# Mutating a minibinder against a bacterial GNAT acetyltransferase

The target is a bacterial acetyltransferase of the GNAT family, possibly one domain of a larger protein.

Target sequence: MEIRDVTSADIPAAVILWSRVGLTRPWNPPETDLQRALDGPTSTVLGAFDGERGLVGTAMVGHDGHRGWIYYLAVDSGHRSTGLGRQLMAAAETWLRAEGAVKVQLMIRSGNDAVLGFYDHLGYEDSDVQVRSKWLDR

Starting minibinder, 92 residues: SEYSLEELEEIFFALAEEYRRARASGGSSYEVLQRIYNELQRLYEQLERLLERIRRNKRSEEDREDEQFALTIMRMLEKYMDRVAEMMRRAR

Here is the predicted structure of the unmutated complex.
Amino acid sequence: MEIRDVTSADIPAAVILWSRVGLTRPWNPPETDLQRALDGPTSTVLGAFDGERGLVGTAMVGHDGHRGWIYYLAVDSGHRSTGLGRQLMAAAETWLRAEGAVKVQLMIRSGNDAVLGFYDHLGYEDSDVQVRSKWLDR
Amino acid sequence: SEYSLEELEEIFFALAEEYRRARASGGSSYEVLQRIYNELQRLYEQLERLLERIRRNKRSEEDREDEQFALTIMRMLEKYMDRVAEMMRRAR
């Protein structure tokens, strides 16, 4: 298993993986976000590559001068319970630390208790804040 | 000399800070950039030797984690070396 930055050539595989694991929506296609993360000076997308199966996991990671953020943590269903999610998170955290970040954050959908346990085990805590959002293109 | 993973990790993050400062300044001398490049390359080689040792004696989940961490750092070092080489070309 190799964990490295994905490239533009990997975008179709990443989008397929994200669709299979339920991370995409028809009204918010991710290809532009993925390319921007790859092109940006403070962000990237990490991929886990199985020599036989190709891209089997991702983590999008970046920082905004204040905090690190992780998005699009995805693990192929055939690789769940293998520790791959933890490996991707560790690589993302290492990347952020090398970039100078001292704290990383992520968002979890309400009611997703199984995923809370995963992040709790990795040392992620409730930030005691609400996330509020506004669409700027509507 | 033979370094532990923890020692190489400390070297990596210190070197990553030097790299960040060089990247931000935009005016680092060729000599400074060459030193950073050489240190990145030396660290990469030390991680290669550590990786070979881990793989020869691999017996535990901690060894698998150490292998993955070393590989992750090596991928970041490749990217940093490419960037510093580009900066060196501009400084000449």
């Amino acid at each position: 298993m190799e964990i490295r930055d994905v490239t533009s050539a990997d975008i179709p595989a990443a989008v397929i993986l994200w669709s299979r694991v339920g991370l995409t929506r028809p009204w918010n296609p991710p290809e532009t976000d993925l390319q921007r993360a790859l092109d940006g000076p403070t962000s990237t997308v990490l991929g886990a590559f199985d020599g036989e199966r190709g891209l089997v996991g991702t983590a999008m990671v970046g920082h905004d001068g204040h905090r690190g953020w992780i998005y699009y943590l995805a693990v192929d269903s055939g690789h769940r319970s293998t520790g791959l999610g933890r490996q991707l998170m560790a690589a993302a955290e290492t990347w952020l630390r090398a970039e100078g970040a001292v704290k990383v954050q992520l968002m979890i959908r309400s009611g997703n208790d199984a995923v809370l346990g995963f992040y709790d085990h990795l040392g992620y805590e409730d930030s005691d804040v609400q996330v509020r959002s506004k669409w700027l293109d509507r | 000399s033979e370094y532990s993973l923890e020692e190489l990790e400390e070297i990596f993050f210190a070197l990553a800070e030097e790299y960040r400062r060089a990247r931000a300044s935009g005016g680092s001398s060729y000599e400074v950039l060459q030193r950073i490049y050489n240190e990145l390359q030396r660290l990469y080689e030390q991680l290669e030797r550590l990786l070979e040792r881990i793989r020869r004696n691999k017996r535990s989940e901690e060894d698998r984690e150490d292998e993955q961490f070393a590989l992750t750092i090596m991928r970041m070092l490749e990217k940093y070396m490419d960037r510093v080489a580009e900066m060196m070309r501009r400084a000449r």

The site covers a target helix from Arg86 to Glu99, the following Gly100, and neighboring residues Met1 to Asp5 and Leu46, mostly in strands. The binder meets it with helices 1 and 3.

All structures and binding outcomes here are computer predictions, not measurements. Each mutant is compared with the working design, the best one so far.

## Mutant 1: position 20

Changing arginine 20 to tyrosine is computed to be strongly unfavorable. In binder helix 1, Arg20 hydrogen-bonds to the backbone of target Ala98 and lies against Glu99 and Gly100. The mutant cannot be placed reliably, perhaps because a rigid ring cannot follow arginine's path to the end of the target helix.

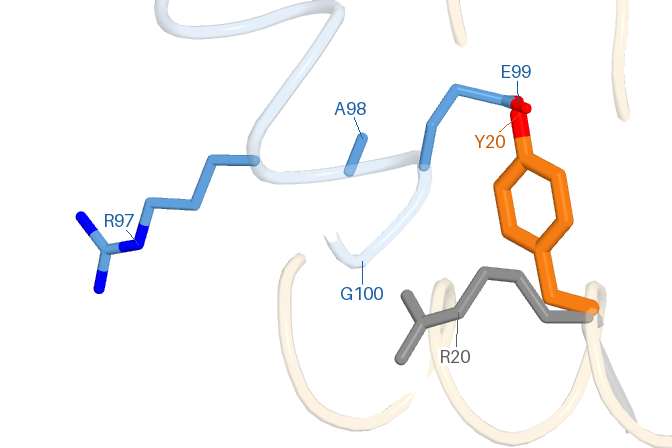
Arginine 20 to tyrosine, overlaid on the earlier pose, with the old side chain gray, the new one orange and target Arg97 to Gly100 blue. Here and below, any dashes link polar atoms that lie close in one sampled model; the text goes by what most predictions agree on, which may be fewer bonds.

## Mutant 2: position 20

With arginine 20 to valine, predicted affinity decreases sharply. The binding mode is again uncertain. Valine is short and has no side-chain donor to replace the hydrogen bond to target Ala98.

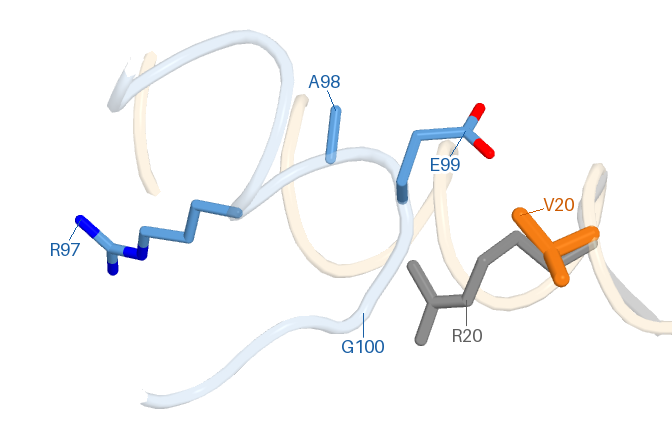
Arginine 20 to valine, overlaid on the earlier pose beside target Arg97 to Gly100.

## Mutant 3: position 72

The threonine 72 to serine mutant is predicted to bind more weakly. Thr72, in binder helix 3, rests against target Ala91, whereas serine makes no lasting contact. The missing methyl group probably supplied that small nonpolar patch.

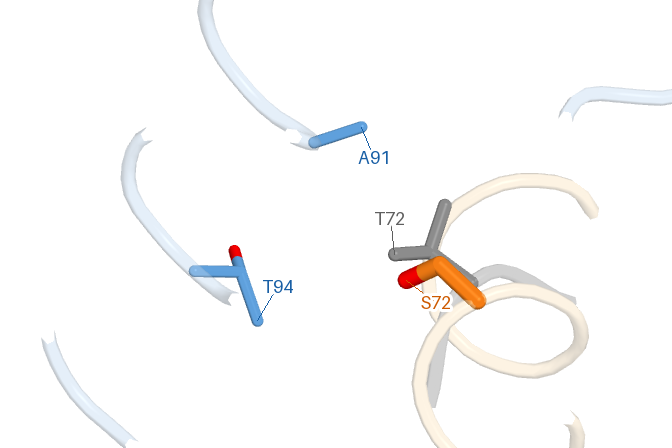
Threonine 72 to serine, with target Ala91 and Thr94.

## Mutant 4: position 79

Lysine 79 to methionine is far inferior by the score. Lys79, in helix 3, forms a salt bridge with target Asp5, and the mutant has no dependable placement. Methionine is similarly long but neutral, which suggests that the charge matters.

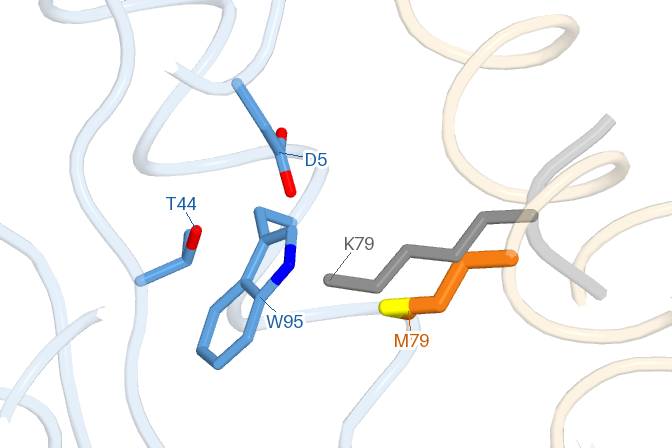
Lysine 79 to methionine, with target Asp5, Thr44 and Trp95.

## Mutant 5: position 20

Predicted affinity decreases steeply with arginine 20 to threonine. The complex is too uncertain for contacts to be assigned. Threonine can donate a hydrogen bond, but probably falls short of the target Ala98 backbone that arginine reaches.

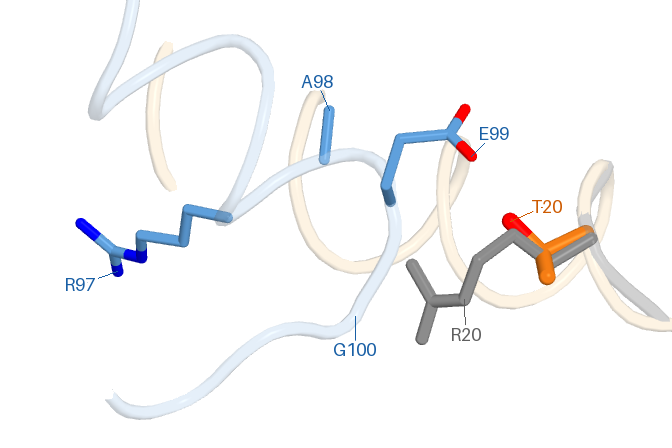
Arginine 20 to threonine, overlaid on the earlier pose near target Arg97 to Gly100.

## Mutant 6: position 28

Serine 28 to threonine leaves predicted affinity essentially unchanged. Neither side chain engages the target from this binder loop, and the starting sequence remains the working design.

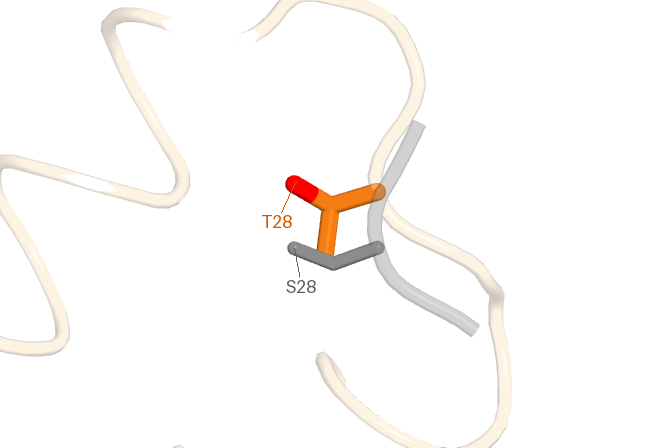
Serine 28 to threonine, with no target residue near enough to draw.

## Mutant 7: position 69

Phenylalanine 69 to leucine is computed to be favorable and enters the working design. In helix 3, Phe69 leans on target Thr94, which leucine only grazes.

Elsewhere, the salt bridge to target Arg97 passes from binder Glu9 to Glu10, and binder Tyr80 meets target Ala98. Binder Arg20 loses target Gly100, and binder Arg23 loses its salt bridge to target Glu99. Removing the ring may let the helices settle differently, though no single contact explains the gain.

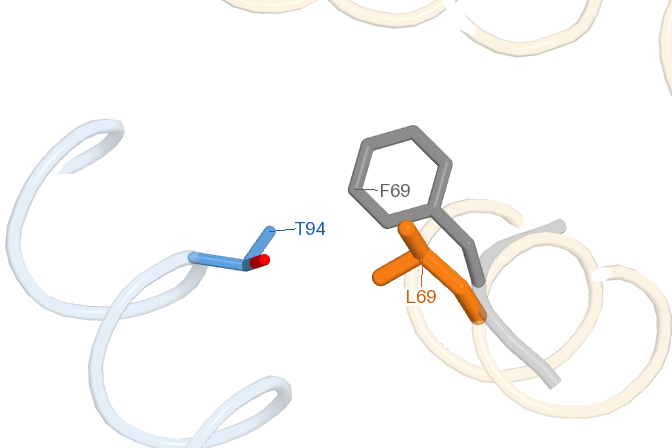
Phenylalanine 69 to leucine, beside target Thr94.

## Mutant 8: position 73

Predicted affinity increases with isoleucine 73 to threonine, and the mutation is kept. Both side chains only brush target Thr94 from helix 3, so the benefit seems indirect.

Binder Leu69 now meets target Ala90, although binder Thr72 loses target Ala91. Binder Tyr80 gains a hydrogen bond to the target Ala98 backbone, and binder Arg83 pairs with target Glu99. A smaller residue may allow helix 3 to seat better.

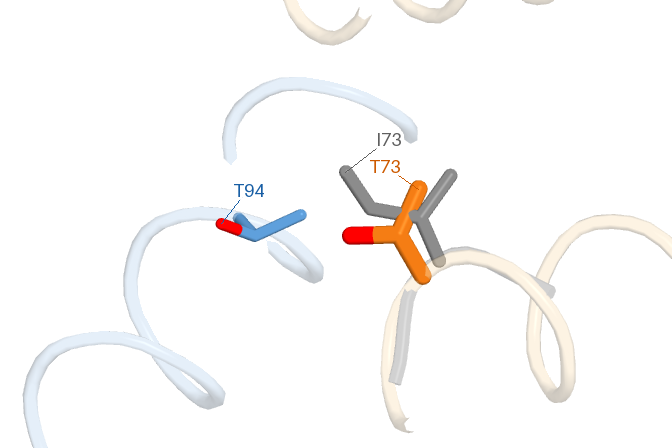
Isoleucine 73 to threonine, next to target Thr94.

## Mutant 9: position 13

Phenylalanine 13 to leucine is predicted to bind much more weakly. From helix 1, Phe13 spans target Thr94, Arg97 and Ala98, while leucine covers only the last two. Binder Leu69 also loses target Ala90. Binder Arg20 and Thr72 regain target Gly100 and Ala91, respectively, but apparently cannot make up for the broad ring.

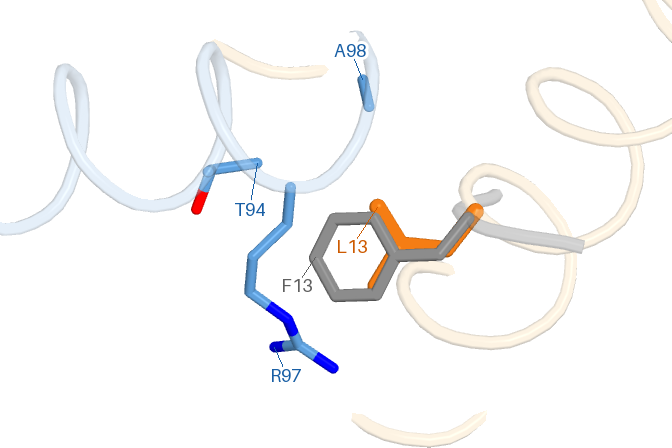
Phenylalanine 13 to leucine, with target Thr94, Arg97 and Ala98.

## Mutant 10: position 68

Glutamine 68 to glutamate is inferior by the score. In the working design, this helix 3 residue touches target Ile3 and Gln87, and glutamate retains only Gln87. The shapes are nearly identical, so the likely cost is a negative charge near nonpolar Ile3 and acidic Glu2 of the target.

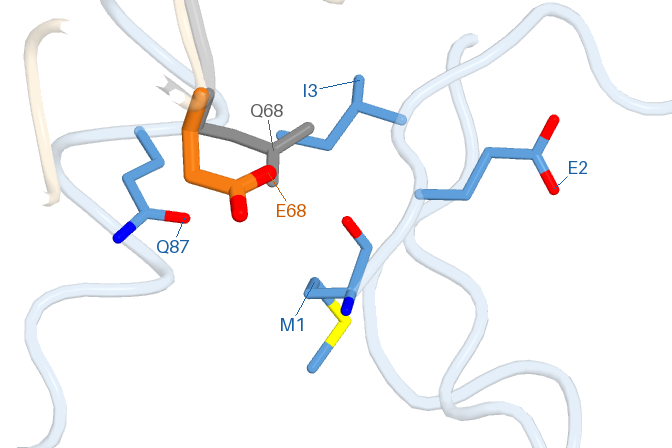
Glutamine 68 to glutamate, with target Met1, Glu2, Ile3 and Gln87.

## Mutant 11: position 20

Arginine 20 to alanine is computed to be highly unfavorable, and no trustworthy arrangement of the complex emerges. Alanine suits a helix and adds no bulk, which points to the loss of arginine's hydrogen bond to target Ala98 and its contact with Glu99.

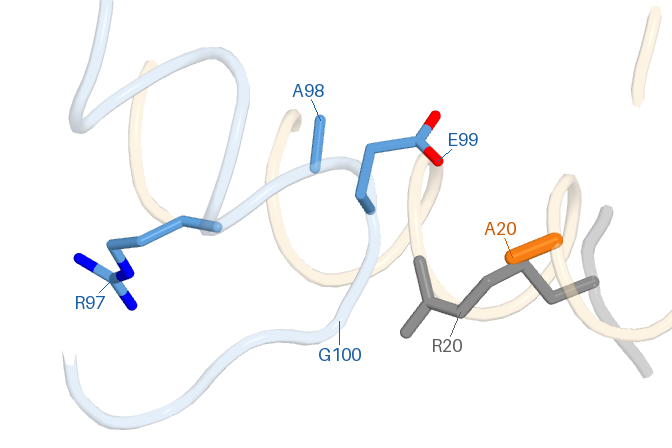
Arginine 20 to alanine, overlaid on the earlier pose by target Arg97 to Gly100.

## Mutant 12: position 61

Glutamate 61 to valine is about neutral by the score and is not adopted. Glu61, early in helix 3, only skims target Gly83, and valine has no persistent contact. There seems little to lose at this edge.

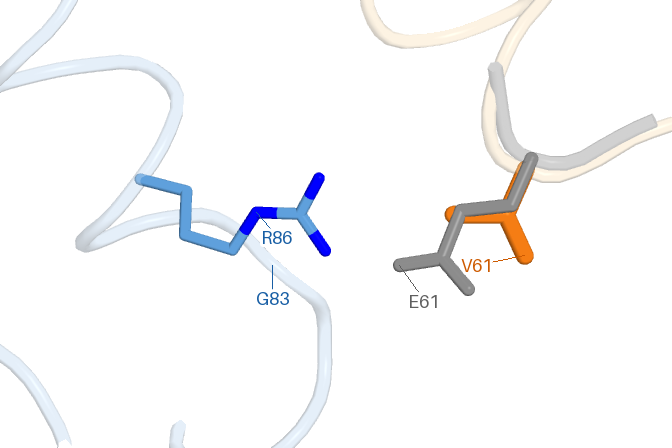
Glutamate 61 to valine, near target Gly83 and Arg86.

## Mutant 13: position 73

For threonine 73 to histidine, predicted affinity decreases greatly. Histidine presses against target Thr94, which threonine hardly reaches. Binder Thr72, Arg75 and Met76 gain contacts with target Ala91, Arg4 and Ala98, respectively, while binder Phe12, Gln68 and Tyr80 lose packing against target Thr94, Gln87 and Ala98. The ring may displace its neighbors, consistent with threonine also outperforming the larger isoleucine.

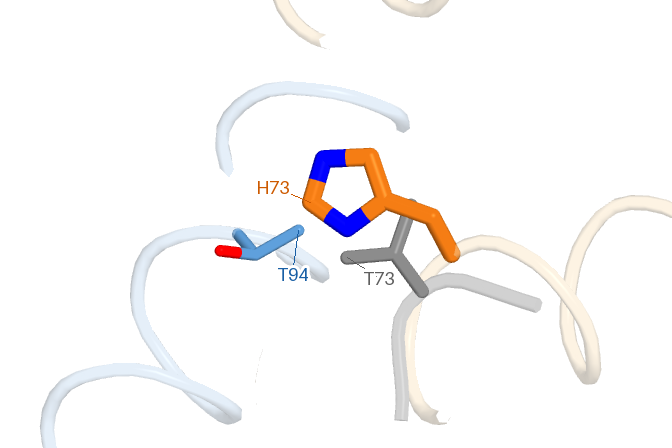
Threonine 73 to histidine, beside target Thr94.

## Mutant 14: position 80

The tyrosine 80 to glutamate mutant is predicted to bind far more weakly. Tyr80, in helix 3, covers target Ala98 and hydrogen-bonds to both its backbone and Glu99. The mutant's position on the target is unresolved. Glutamate lacks the ring and the hydroxyl donor, and may repel target Glu99.

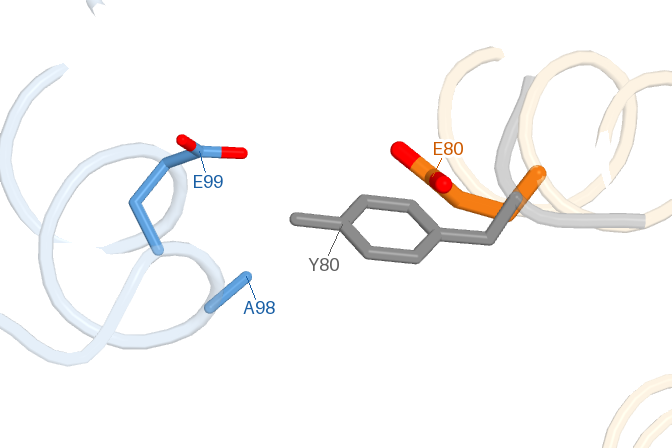
Tyrosine 80 to glutamate, overlaid on the earlier pose with target Ala98 and Glu99.

## Mutant 15: position 12

Phenylalanine 12 to isoleucine is markedly inferior by the score. Phe12, in helix 1, lies across target Thr94 and Ala98, whereas the mutant yields no credible docked structure. Isoleucine is also hydrophobic, so the ring's reach and flat shape probably count.

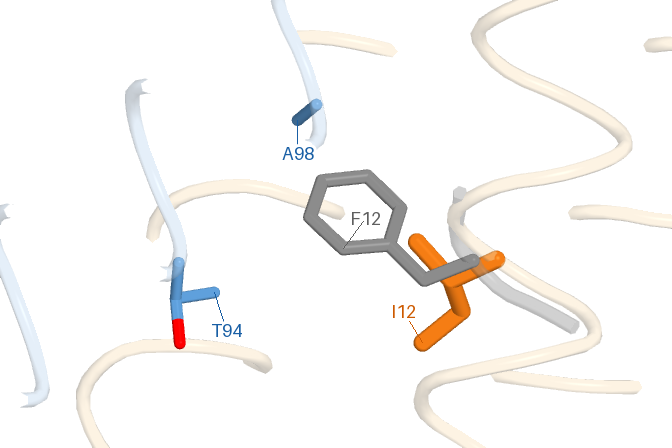
Phenylalanine 12 to isoleucine, overlaid on the earlier pose with target Thr94 and Ala98.

## Mutant 16: position 20

Arginine 20 to asparagine brings a large decrease in predicted affinity. Asparagine keeps the hydrogen bond to the target Ala98 backbone but loses Glu99. Binder Leu69 shifts from target Ala90 to Thr94, and binder Phe12 loses target Thr94. Binder Glu65 replaces Gln68 against target Gln87, and binder Thr72 regains target Ala91.

The hydrogen bond alone appears insufficient. Every replacement tried here lacks arginine's long, flexible chain and positive charge, and either could matter.

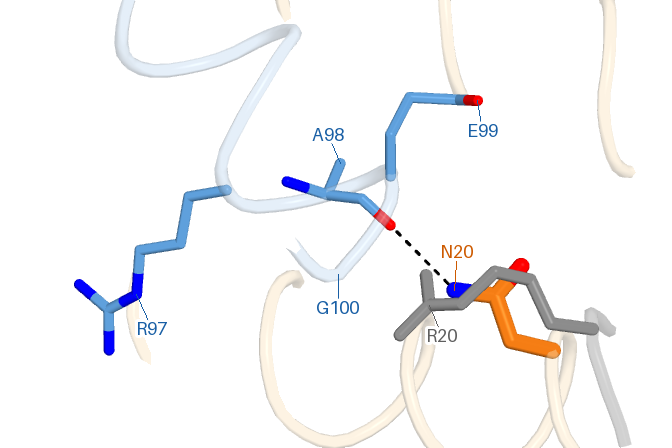
Arginine 20 to asparagine, with target Arg97 to Gly100.

## Mutant 17: position 76

Methionine 76 to phenylalanine is predicted to bind more tightly and is carried forward. From helix 3, Met76 contacts target Thr94 and Trp95. Phenylalanine keeps both and adds Leu46 and Ala91, apparently filling a largely nonpolar hollow more completely. Binder Thr72 also gains target Ile3 and Ala91, and binder Lys79 now nestles against its salt-bridge partner, target Asp5.

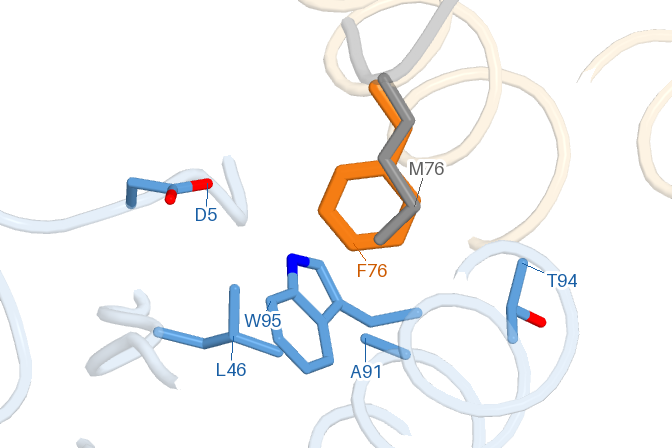
Methionine 76 to phenylalanine, with target Asp5, Leu46, Ala91, Thr94 and Trp95.

## Mutant 18: position 13

Phenylalanine 13 to leucine, now alongside binder Phe76, is computed to be unfavorable. Leucine again holds target Arg97 and Ala98 but misses Thr94. Binder Leu69 and Thr72 lose target Ala90 and Ala91, while binder Arg20 regains target Gly100. Binder Glu9 now touches and hydrogen-bonds to target Thr94, which may explain why the penalty is milder than before.

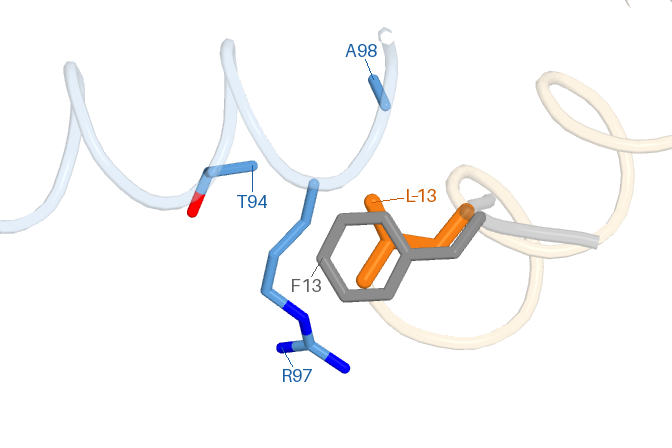
Phenylalanine 13 to leucine, facing target Thr94, Arg97 and Ala98.

## Mutant 19: position 75

With arginine 75 to isoleucine, predicted affinity decreases. The salt bridge from this helix 3 residue to target Glu2 gives way to packing against Glu2 and Arg4. Binder Gln68 gains contact with target Met1, including a hydrogen bond to its backbone. Even so, this charged stretch of strand seems better served by an opposite charge than by a hydrocarbon.

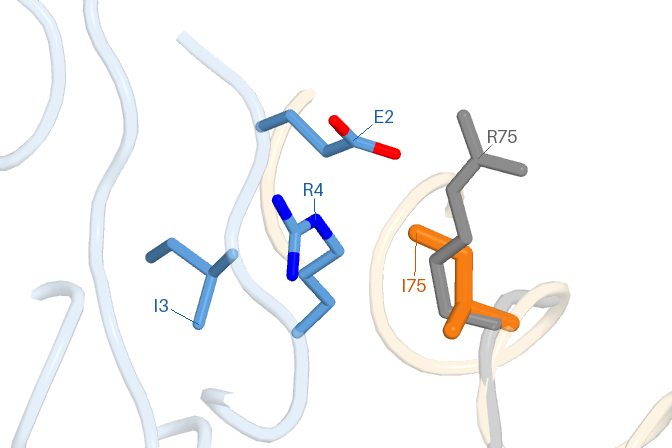
Arginine 75 to isoleucine, with target Glu2, Ile3 and Arg4.

## The resulting design

The best design is mutant 17, which combines phenylalanine 69 to leucine, isoleucine 73 to threonine and methionine 76 to phenylalanine, all in helix 3. It is predicted to bind much more tightly than the start, with a confidently modelled interface.

Final sequence: SEYSLEELEEIFFALAEEYRRARASGGSSYEVLQRIYNELQRLYEQLERLLERIRRNKRSEEDREDEQLALTTMRFLEKYMDRVAEMMRRAR

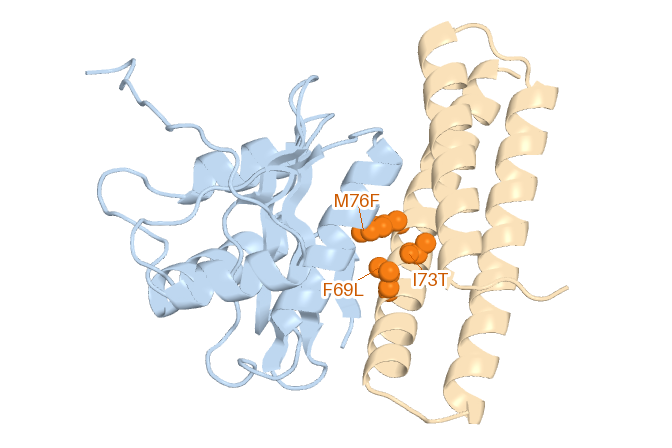
The final complex, with the target pale blue, the binder pale orange and side chains that differ from the start as orange spheres.

## What the target wants

The predictions favor aromatic cover over the target helix. Binder Phe12, Phe13 and Tyr80 gather around target Ala98, with both phenylalanines also reaching Thr94, while binder Phe76 fits among target Leu46, Ala91, Thr94 and Trp95. Smaller residues are preferred nearby: leucine at binder position 69 and threonine at 73. At 72, threonine is favored over serine.

Around this center, the predictions favor long, positive side chains: binder Arg20 at the target Ala98 backbone and Glu99, Arg75 at target Glu2, and Lys79 at target Asp5. Binder Glu10, Glu65 and Arg83 also pair with target Arg97, Arg86 and Glu99, though they are not tested by mutation.

The computed results argue against neutral replacements at binder positions 20, 75 and 79, aliphatic replacements at 12 and 13, a ring at 73, and glutamate at 68 or 80. The mutations tried at 28 and 61, where the binder has little or no target contact, make no appreciable predicted difference.